# Mutating an antibody Fv against a fascin domain-containing protein

The target was a fascin domain-containing protein from the rotifer Adineta ricciae, and the sequence used may represent a single domain. Its binding site was a polar surface of loops and strands, rich in asparagine and charged residues. The binder was an antibody Fv of 221 residues.

Target sequence: MRVLPIQICIGDLDKERLEKAKRLKDNYDNVGLKQVQYDLVKNAGHDSSSMRNIVSAFFRSVLSDVHQTANDRIASGPSETAYRVIALRSNANGKFVCAENAGRDSLIANRDSVAGWETFDMITLEGGNVALKSHANGRYVCAENGGNGTLIASRKKINTWETFRKVDRGNGKVAFIAVNGKYVCAGNFGNSELTADRDNAGNWETFDVVEK

Starting Fv: VH: QVQLQQSDAELVKPGASVKISCKASGYTFTSYPMHWVKQKPEQGLEWIGYIATRNGNTKYNEKFKGKATLTADKSSSTAYMQLNSLTSEDSAVYFCKMTRRHYWGQGTTLTVSS VL: DIVMTQSQKFMSTSLGNRVSVTCKASQNIDSEVAWFQQKPGQSPKTLIYSADDRHSGVPDRFTGSGSGTDFTLTINNVQSEDLAEYFCQQEFTESTTFGGGTKLEIK

All structures and effects on binding were computed, and none was tested by experiment. Residues are numbered sequentially along each chain, without an antibody numbering scheme. Binder residues carry HC (heavy chain) or LC (light chain), and all others belong to the target.

In the starting model, CDR-H1 and CDR-H2 met the target loop around Asn145 and Asn148, while the light chain faced Arg139, Arg155 and Lys156. Each mutant was made from, and compared with, the best design so far, called the reference.

## HC Thr30Leu

Predicted affinity was essentially unchanged by HC Thr30Leu. Neither the polar threonine nor the larger, hydrophobic leucine made steady contact with the target from this CDR-H1 position. The starting design remained the reference.

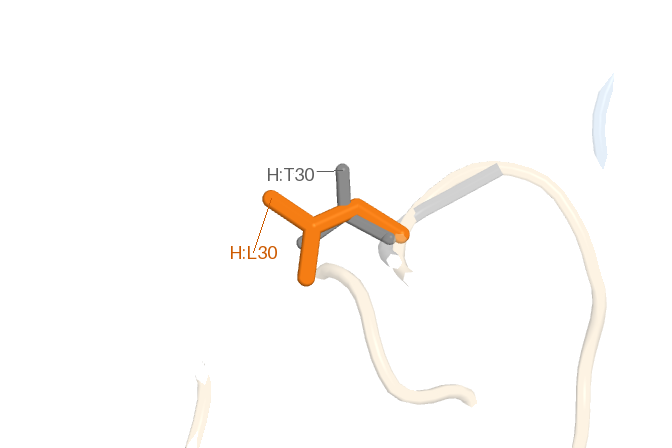
HC Thr30Leu, with no target residue near enough to draw, in the close-up colors of gray for the old side chain, orange for the new and blue for the target. Only one of the repeated predictions is pictured each time, with dashes for its possible hydrogen bonds; a bond that most other predictions lack is treated as absent in the text.

## HC His102Phe

HC His102Phe was predicted to stabilize the complex, and the mutant became the reference. Neither ring touched the target consistently, so contacts did not explain the gain. The more hydrophobic phenylalanine may have influenced how CDR-H3 was arranged.

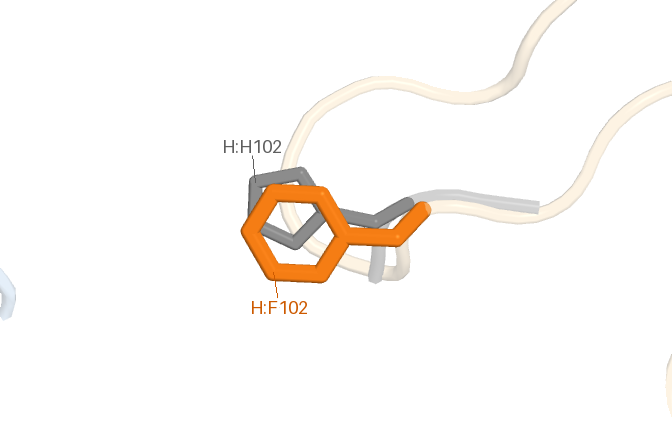
HC His102Phe, with no target residue within drawing range.

## LC Glu91Asp

With LC Glu91Asp, predicted affinity fell. This CDR-L3 residue kept its backbone hydrogen bond to target Arg155, and the shorter acid added a salt bridge to the same arginine. Hydrogen bonds also appeared from the HC Ser31 backbone to Thr150 and from HC Tyr32 to Asp105. These gains left the decline unexplained, a reminder that extra polar contacts need not improve a design. The mutation was dropped.

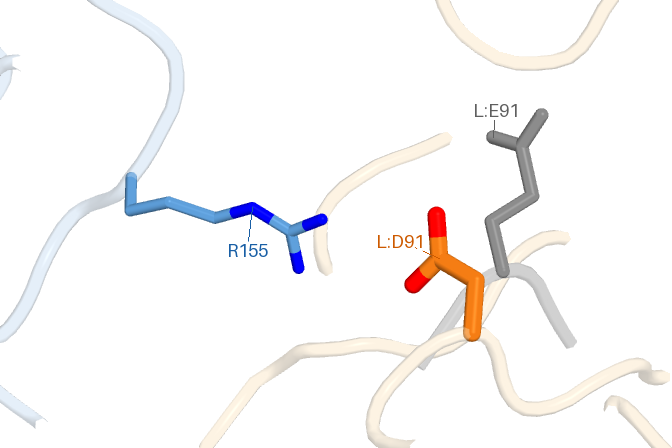
LC Glu91Asp beside target Arg155.

## LC Ser50Arg

The LC Ser50Arg mutant was expected to be a much weaker binder and was discarded. In CDR-L2, the serine had rested against target Lys156 and hydrogen-bonded to it through its own backbone. The mutant could not be placed reliably on the target. A long, positive side chain probably suffered both crowding and repulsion so near Arg139, Arg155 and Lys156.

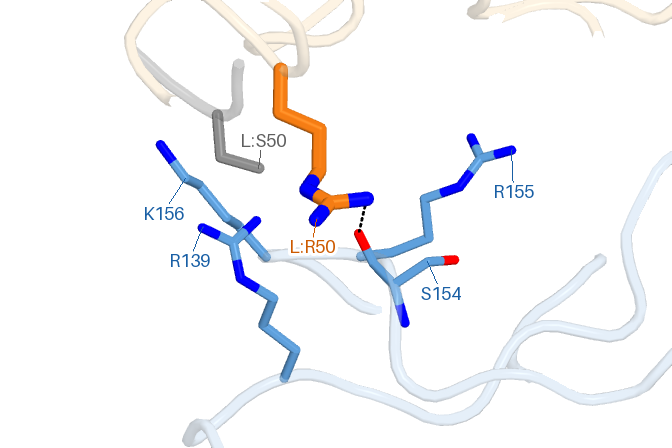
LC Ser50Arg with target Arg139, Ser154, Arg155 and Lys156.

## HC Pro33Val/LC His55Asp

Predicted affinity rose with HC Pro33Val/LC His55Asp, and both mutations entered the reference. In CDR-H1, proline had packed against target Asn145 and Gly149, whereas valine retained only Asn145. In CDR-L2, histidine had made no lasting contact, while aspartate just reached Arg104, a plausible partner for a negative charge. The HC Ser31 backbone also gained a hydrogen bond to Thr150. Because the mutations arrived together, neither could be credited alone.

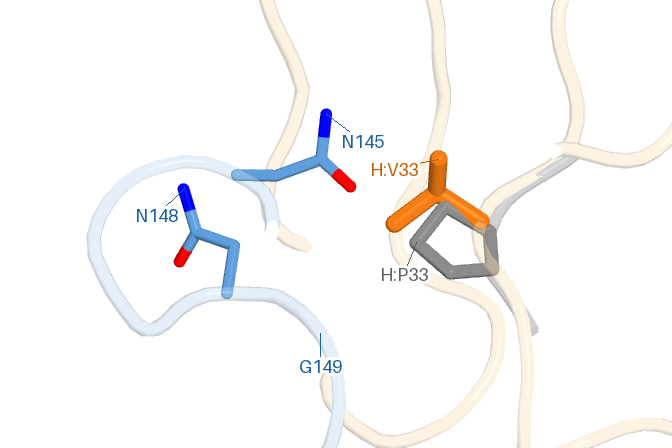
HC Pro33Val with target Asn145, Asn148 and Gly149.

## HC Tyr50Phe/Ala52Leu

HC Tyr50Phe/Ala52Leu was predicted to destabilize the complex severely. The CDR-H2 tyrosine had packed against target Asn145 and Asn148 and hydrogen-bonded to the latter. Phenylalanine, lacking the hydroxyl, only grazed them. Leucine contacted Asn148 as alanine had, but the binder shifted, losing hydrogen bonds from HC Ser31 to Thr150 and from HC Arg54 to the Gly147 and Gly149 backbones. The missing hydroxyl, the added bulk or both could have been responsible. Neither mutation was kept.

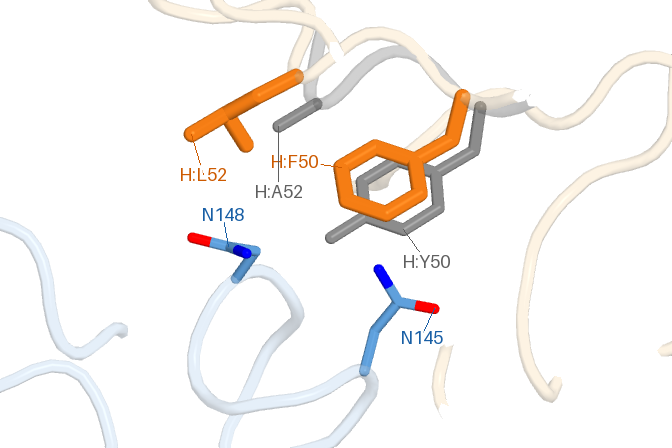
HC Tyr50Phe/Ala52Leu with target Asn145 and Asn148.

## HC Val33Arg

HC Val33Arg caused a large decrease in predicted affinity. Valine had fitted against target Asn145, but with arginine the model found no dependable binding arrangement. Since the compact proline and valine had both been accommodated, the space beside this loop was probably too confined for a long, charged side chain. Valine was retained.

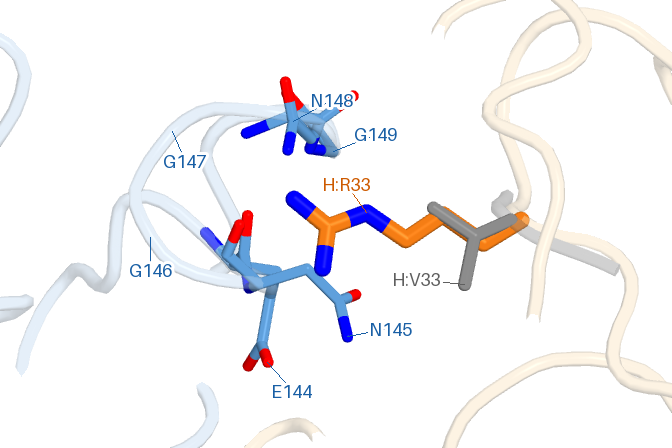
HC Val33Arg, laid onto the reference pose, with target Glu144 through Gly149.

## LC Ser31Gln

LC Ser31Gln left predicted affinity about where it was. The CDR-L1 serine had only brushed target Lys156, and the longer glutamine packed against it. This closer contact brought no evident benefit, so the reference kept serine.

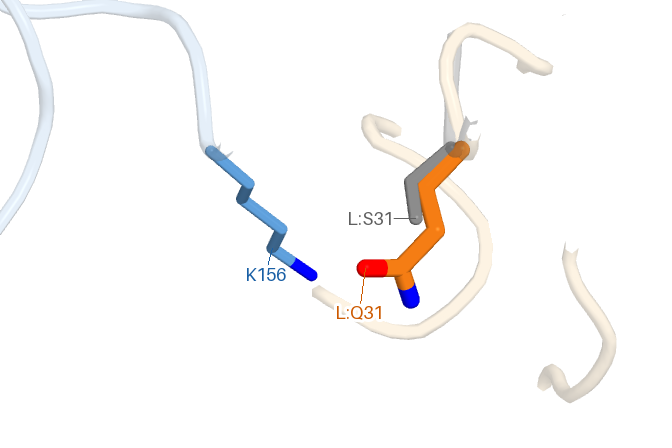
LC Ser31Gln beside target Lys156.

## HC Phe29Leu/Arg54Phe

The HC Phe29Leu/Arg54Phe mutant was expected to be a stronger binder and became the reference. In CDR-H1, leucine lightly touched target Glu193, where phenylalanine had made no steady contact. In CDR-H2, arginine had hydrogen-bonded to the backbone of Gly147, Asn148 and Gly149, packed against Thr195 and formed a salt bridge with Asp197. Its aromatic replacement simply lay against Gly149 and Thr195.

The binder also moved. HC Ser31 exchanged its Thr150 hydrogen bond for packing and a backbone hydrogen bond with Glu193, HC Arg100 bonded to the Ser154 backbone, and HC Ala52 and HC Asn57 lost Asn148. A flat ring may have suited the exposed glycine surface while costing less to desolvate than arginine, although the two mutations were not separated.

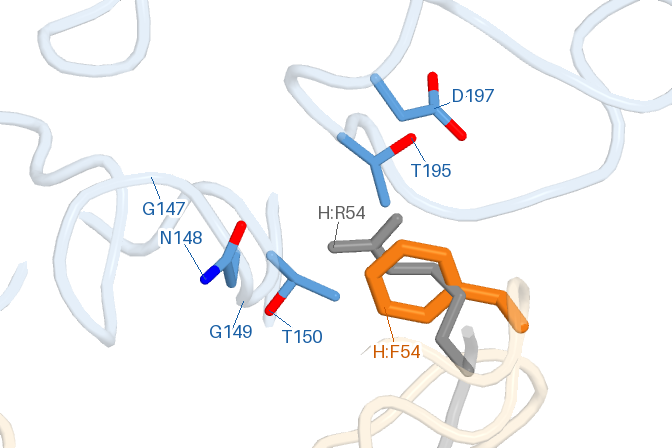
HC Arg54Phe with target Gly147 through Thr150, Thr195 and Asp197.

## HC Thr30Leu in the new background

On this reference, HC Thr30Leu made no appreciable difference to predicted affinity. The position now hydrogen-bonded to target Glu193, but through its backbone, which leucine supplied equally well. Elsewhere, HC Arg101 lost a hydrogen bond to Ser106. Threonine stayed.

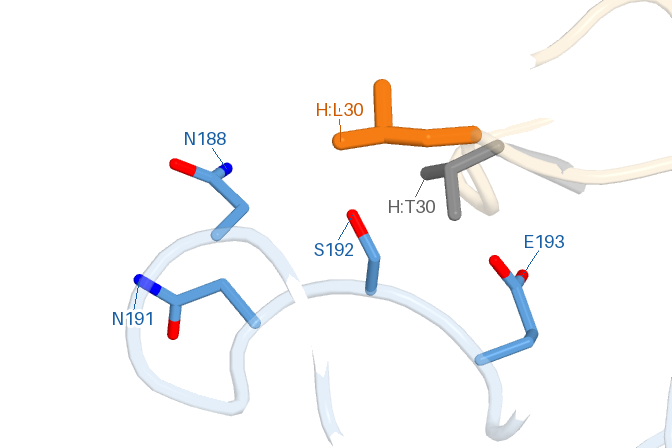
HC Thr30Leu with target Asn188, Asn191, Ser192 and Glu193.

## HC Arg101Asp

Predicted affinity held roughly steady with HC Arg101Asp. The CDR-H3 arginine had packed against target Asp105, formed a salt bridge with it and hydrogen-bonded to Ser106. Aspartate kept none of these contacts. The binder shifted, however, bringing HC Arg100 against Ser154 and HC Phe102 against Arg104. Either this packing compensated or the salt bridge had contributed little. The reference was unchanged.

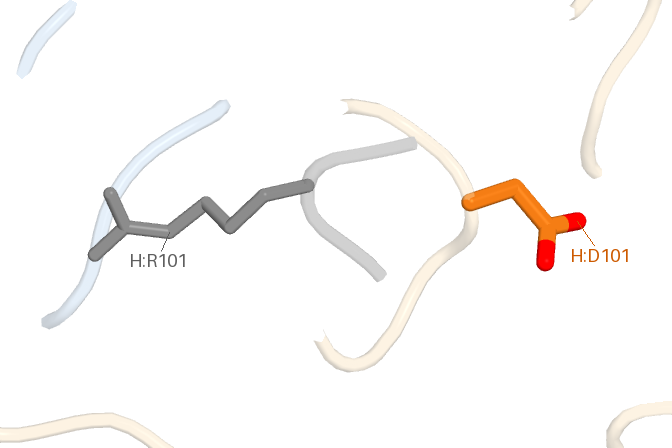
HC Arg101Asp, with no target residue close enough to be shown.

## HC Phe54Arg/LC Glu91Arg

Predicted affinity decreased with HC Phe54Arg/LC Glu91Arg. In place of the ring packed on target Gly149 and Thr195, HC Arg54 restored its backbone-directed hydrogen bonds and its Asp197 salt bridge. HC Ala52 and HC Asn57 also regained Asn148. LC Arg91 kept the backbone hydrogen bond to Arg155 but placed a positive charge near that arginine. Meanwhile, HC Ser31 lost its hydrogen bond to Glu193, and HC Arg100 lost its packing and salt bridge with Glu144. Charge repulsion or removal of the ring might have explained the decline, and both mutations were rejected.

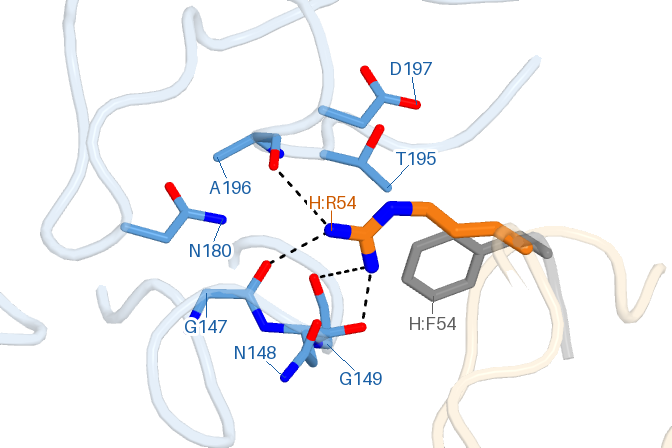
HC Phe54Arg with target Gly147 through Gly149, Asn180 and Thr195 through Asp197.

## HC Thr99Tyr

HC Thr99Tyr was predicted to destabilize the complex. The CDR-H3 threonine had hydrogen-bonded to target Asn145. Tyrosine instead bonded to Glu144 and Arg155 and packed against Glu144 and Asn145. However, HC Arg100 no longer packed against Glu144, nor LC Glu94 against Gly146. The large ring appeared to make its contacts at the expense of its neighbors, and it was not carried forward.

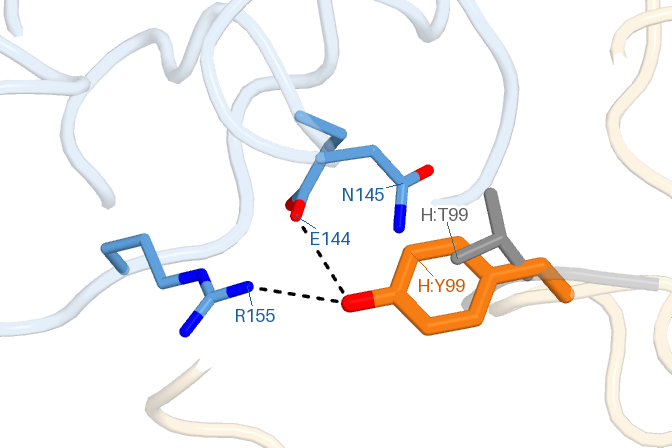
HC Thr99Tyr with target Glu144, Asn145 and Arg155.

## HC Arg101Tyr

With HC Arg101Tyr, predicted affinity increased, and the mutant became the reference. Tyrosine gave up arginine's contacts with target Asp105 and Ser106 and made no steady ones of its own. New packing formed between HC Thr99 and Glu144, HC Arg100 and Ser154, and HC Phe102 and Arg104. HC Tyr50 lost a hydrogen bond to the Asn145 backbone, and HC Arg100 stopped packing against Glu144. The Ser154 and Arg104 contacts had also appeared with aspartate, so they alone could not explain the gain. Tyrosine may have supported the loop's shape indirectly.

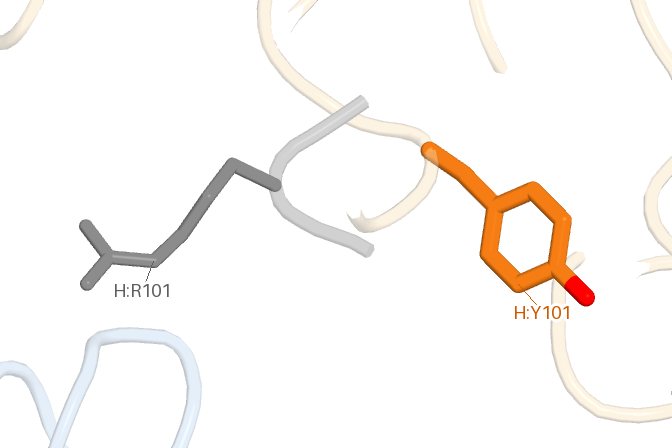
HC Arg101Tyr, with no target residue near enough to appear.

## The resulting design

The best design overall combined HC Phe29Leu/Pro33Val/Arg54Phe/Arg101Tyr/His102Phe with LC His55Asp. It was expected to be a much stronger binder than the starting Fv, and its interface was modeled with confidence.

Final Fv: VH: QVQLQQSDAELVKPGASVKISCKASGYTLTSYVMHWVKQKPEQGLEWIGYIATFNGNTKYNEKFKGKATLTADKSSSTAYMQLNSLTSEDSAVYFCKMTRYFYWGQGTTLTVSS VL: DIVMTQSQKFMSTSLGNRVSVTCKASQNIDSEVAWFQQKPGQSPKTLIYSADDRDSGVPDRFTGSGSGTDFTLTINNVQSEDLAEYFCQQEFTESTTFGGGTKLEIK

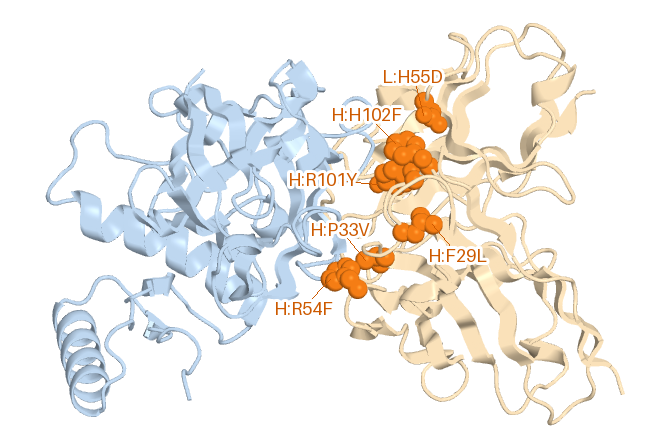
The final complex, with the target in pale blue, the binder in pale orange and the side chains that differ from the start as orange spheres.

## What the predictions favored

Against the target's basic surface, the predictions favored an acidic light chain. In the final model, LC Asp30 paired with Lys157, LC Glu32 with Arg155, LC Asp52 with Lys156, LC Asp53 with Arg139 and Lys156, and LC Asp55 with Arg104. Within this region, small LC Ser50 was strongly preferred to arginine, and LC Glu91 to aspartate.

Around target Asn145, they favored compact side chains at HC Val33 and HC Thr99, with HC Tyr50 hydrogen-bonding to Asn148 and HC Ala52 left small, although the last two were only changed together. The best design also placed HC Phe54 against Gly149, Thr195 and Asp197. In CDR-H3, aromatic residues were preferred at HC 101 and HC 102, with only the latter packing on the target, at Arg104.

The changes to avoid were arginine at HC 33 or LC 50, tyrosine at HC 99, and the pairs HC Tyr50Phe/Ala52Leu and HC Phe54Arg/LC Glu91Arg. Added salt bridges and hydrogen bonds were not enough to raise predicted affinity, so each is best judged alongside what happens to the neighboring contacts.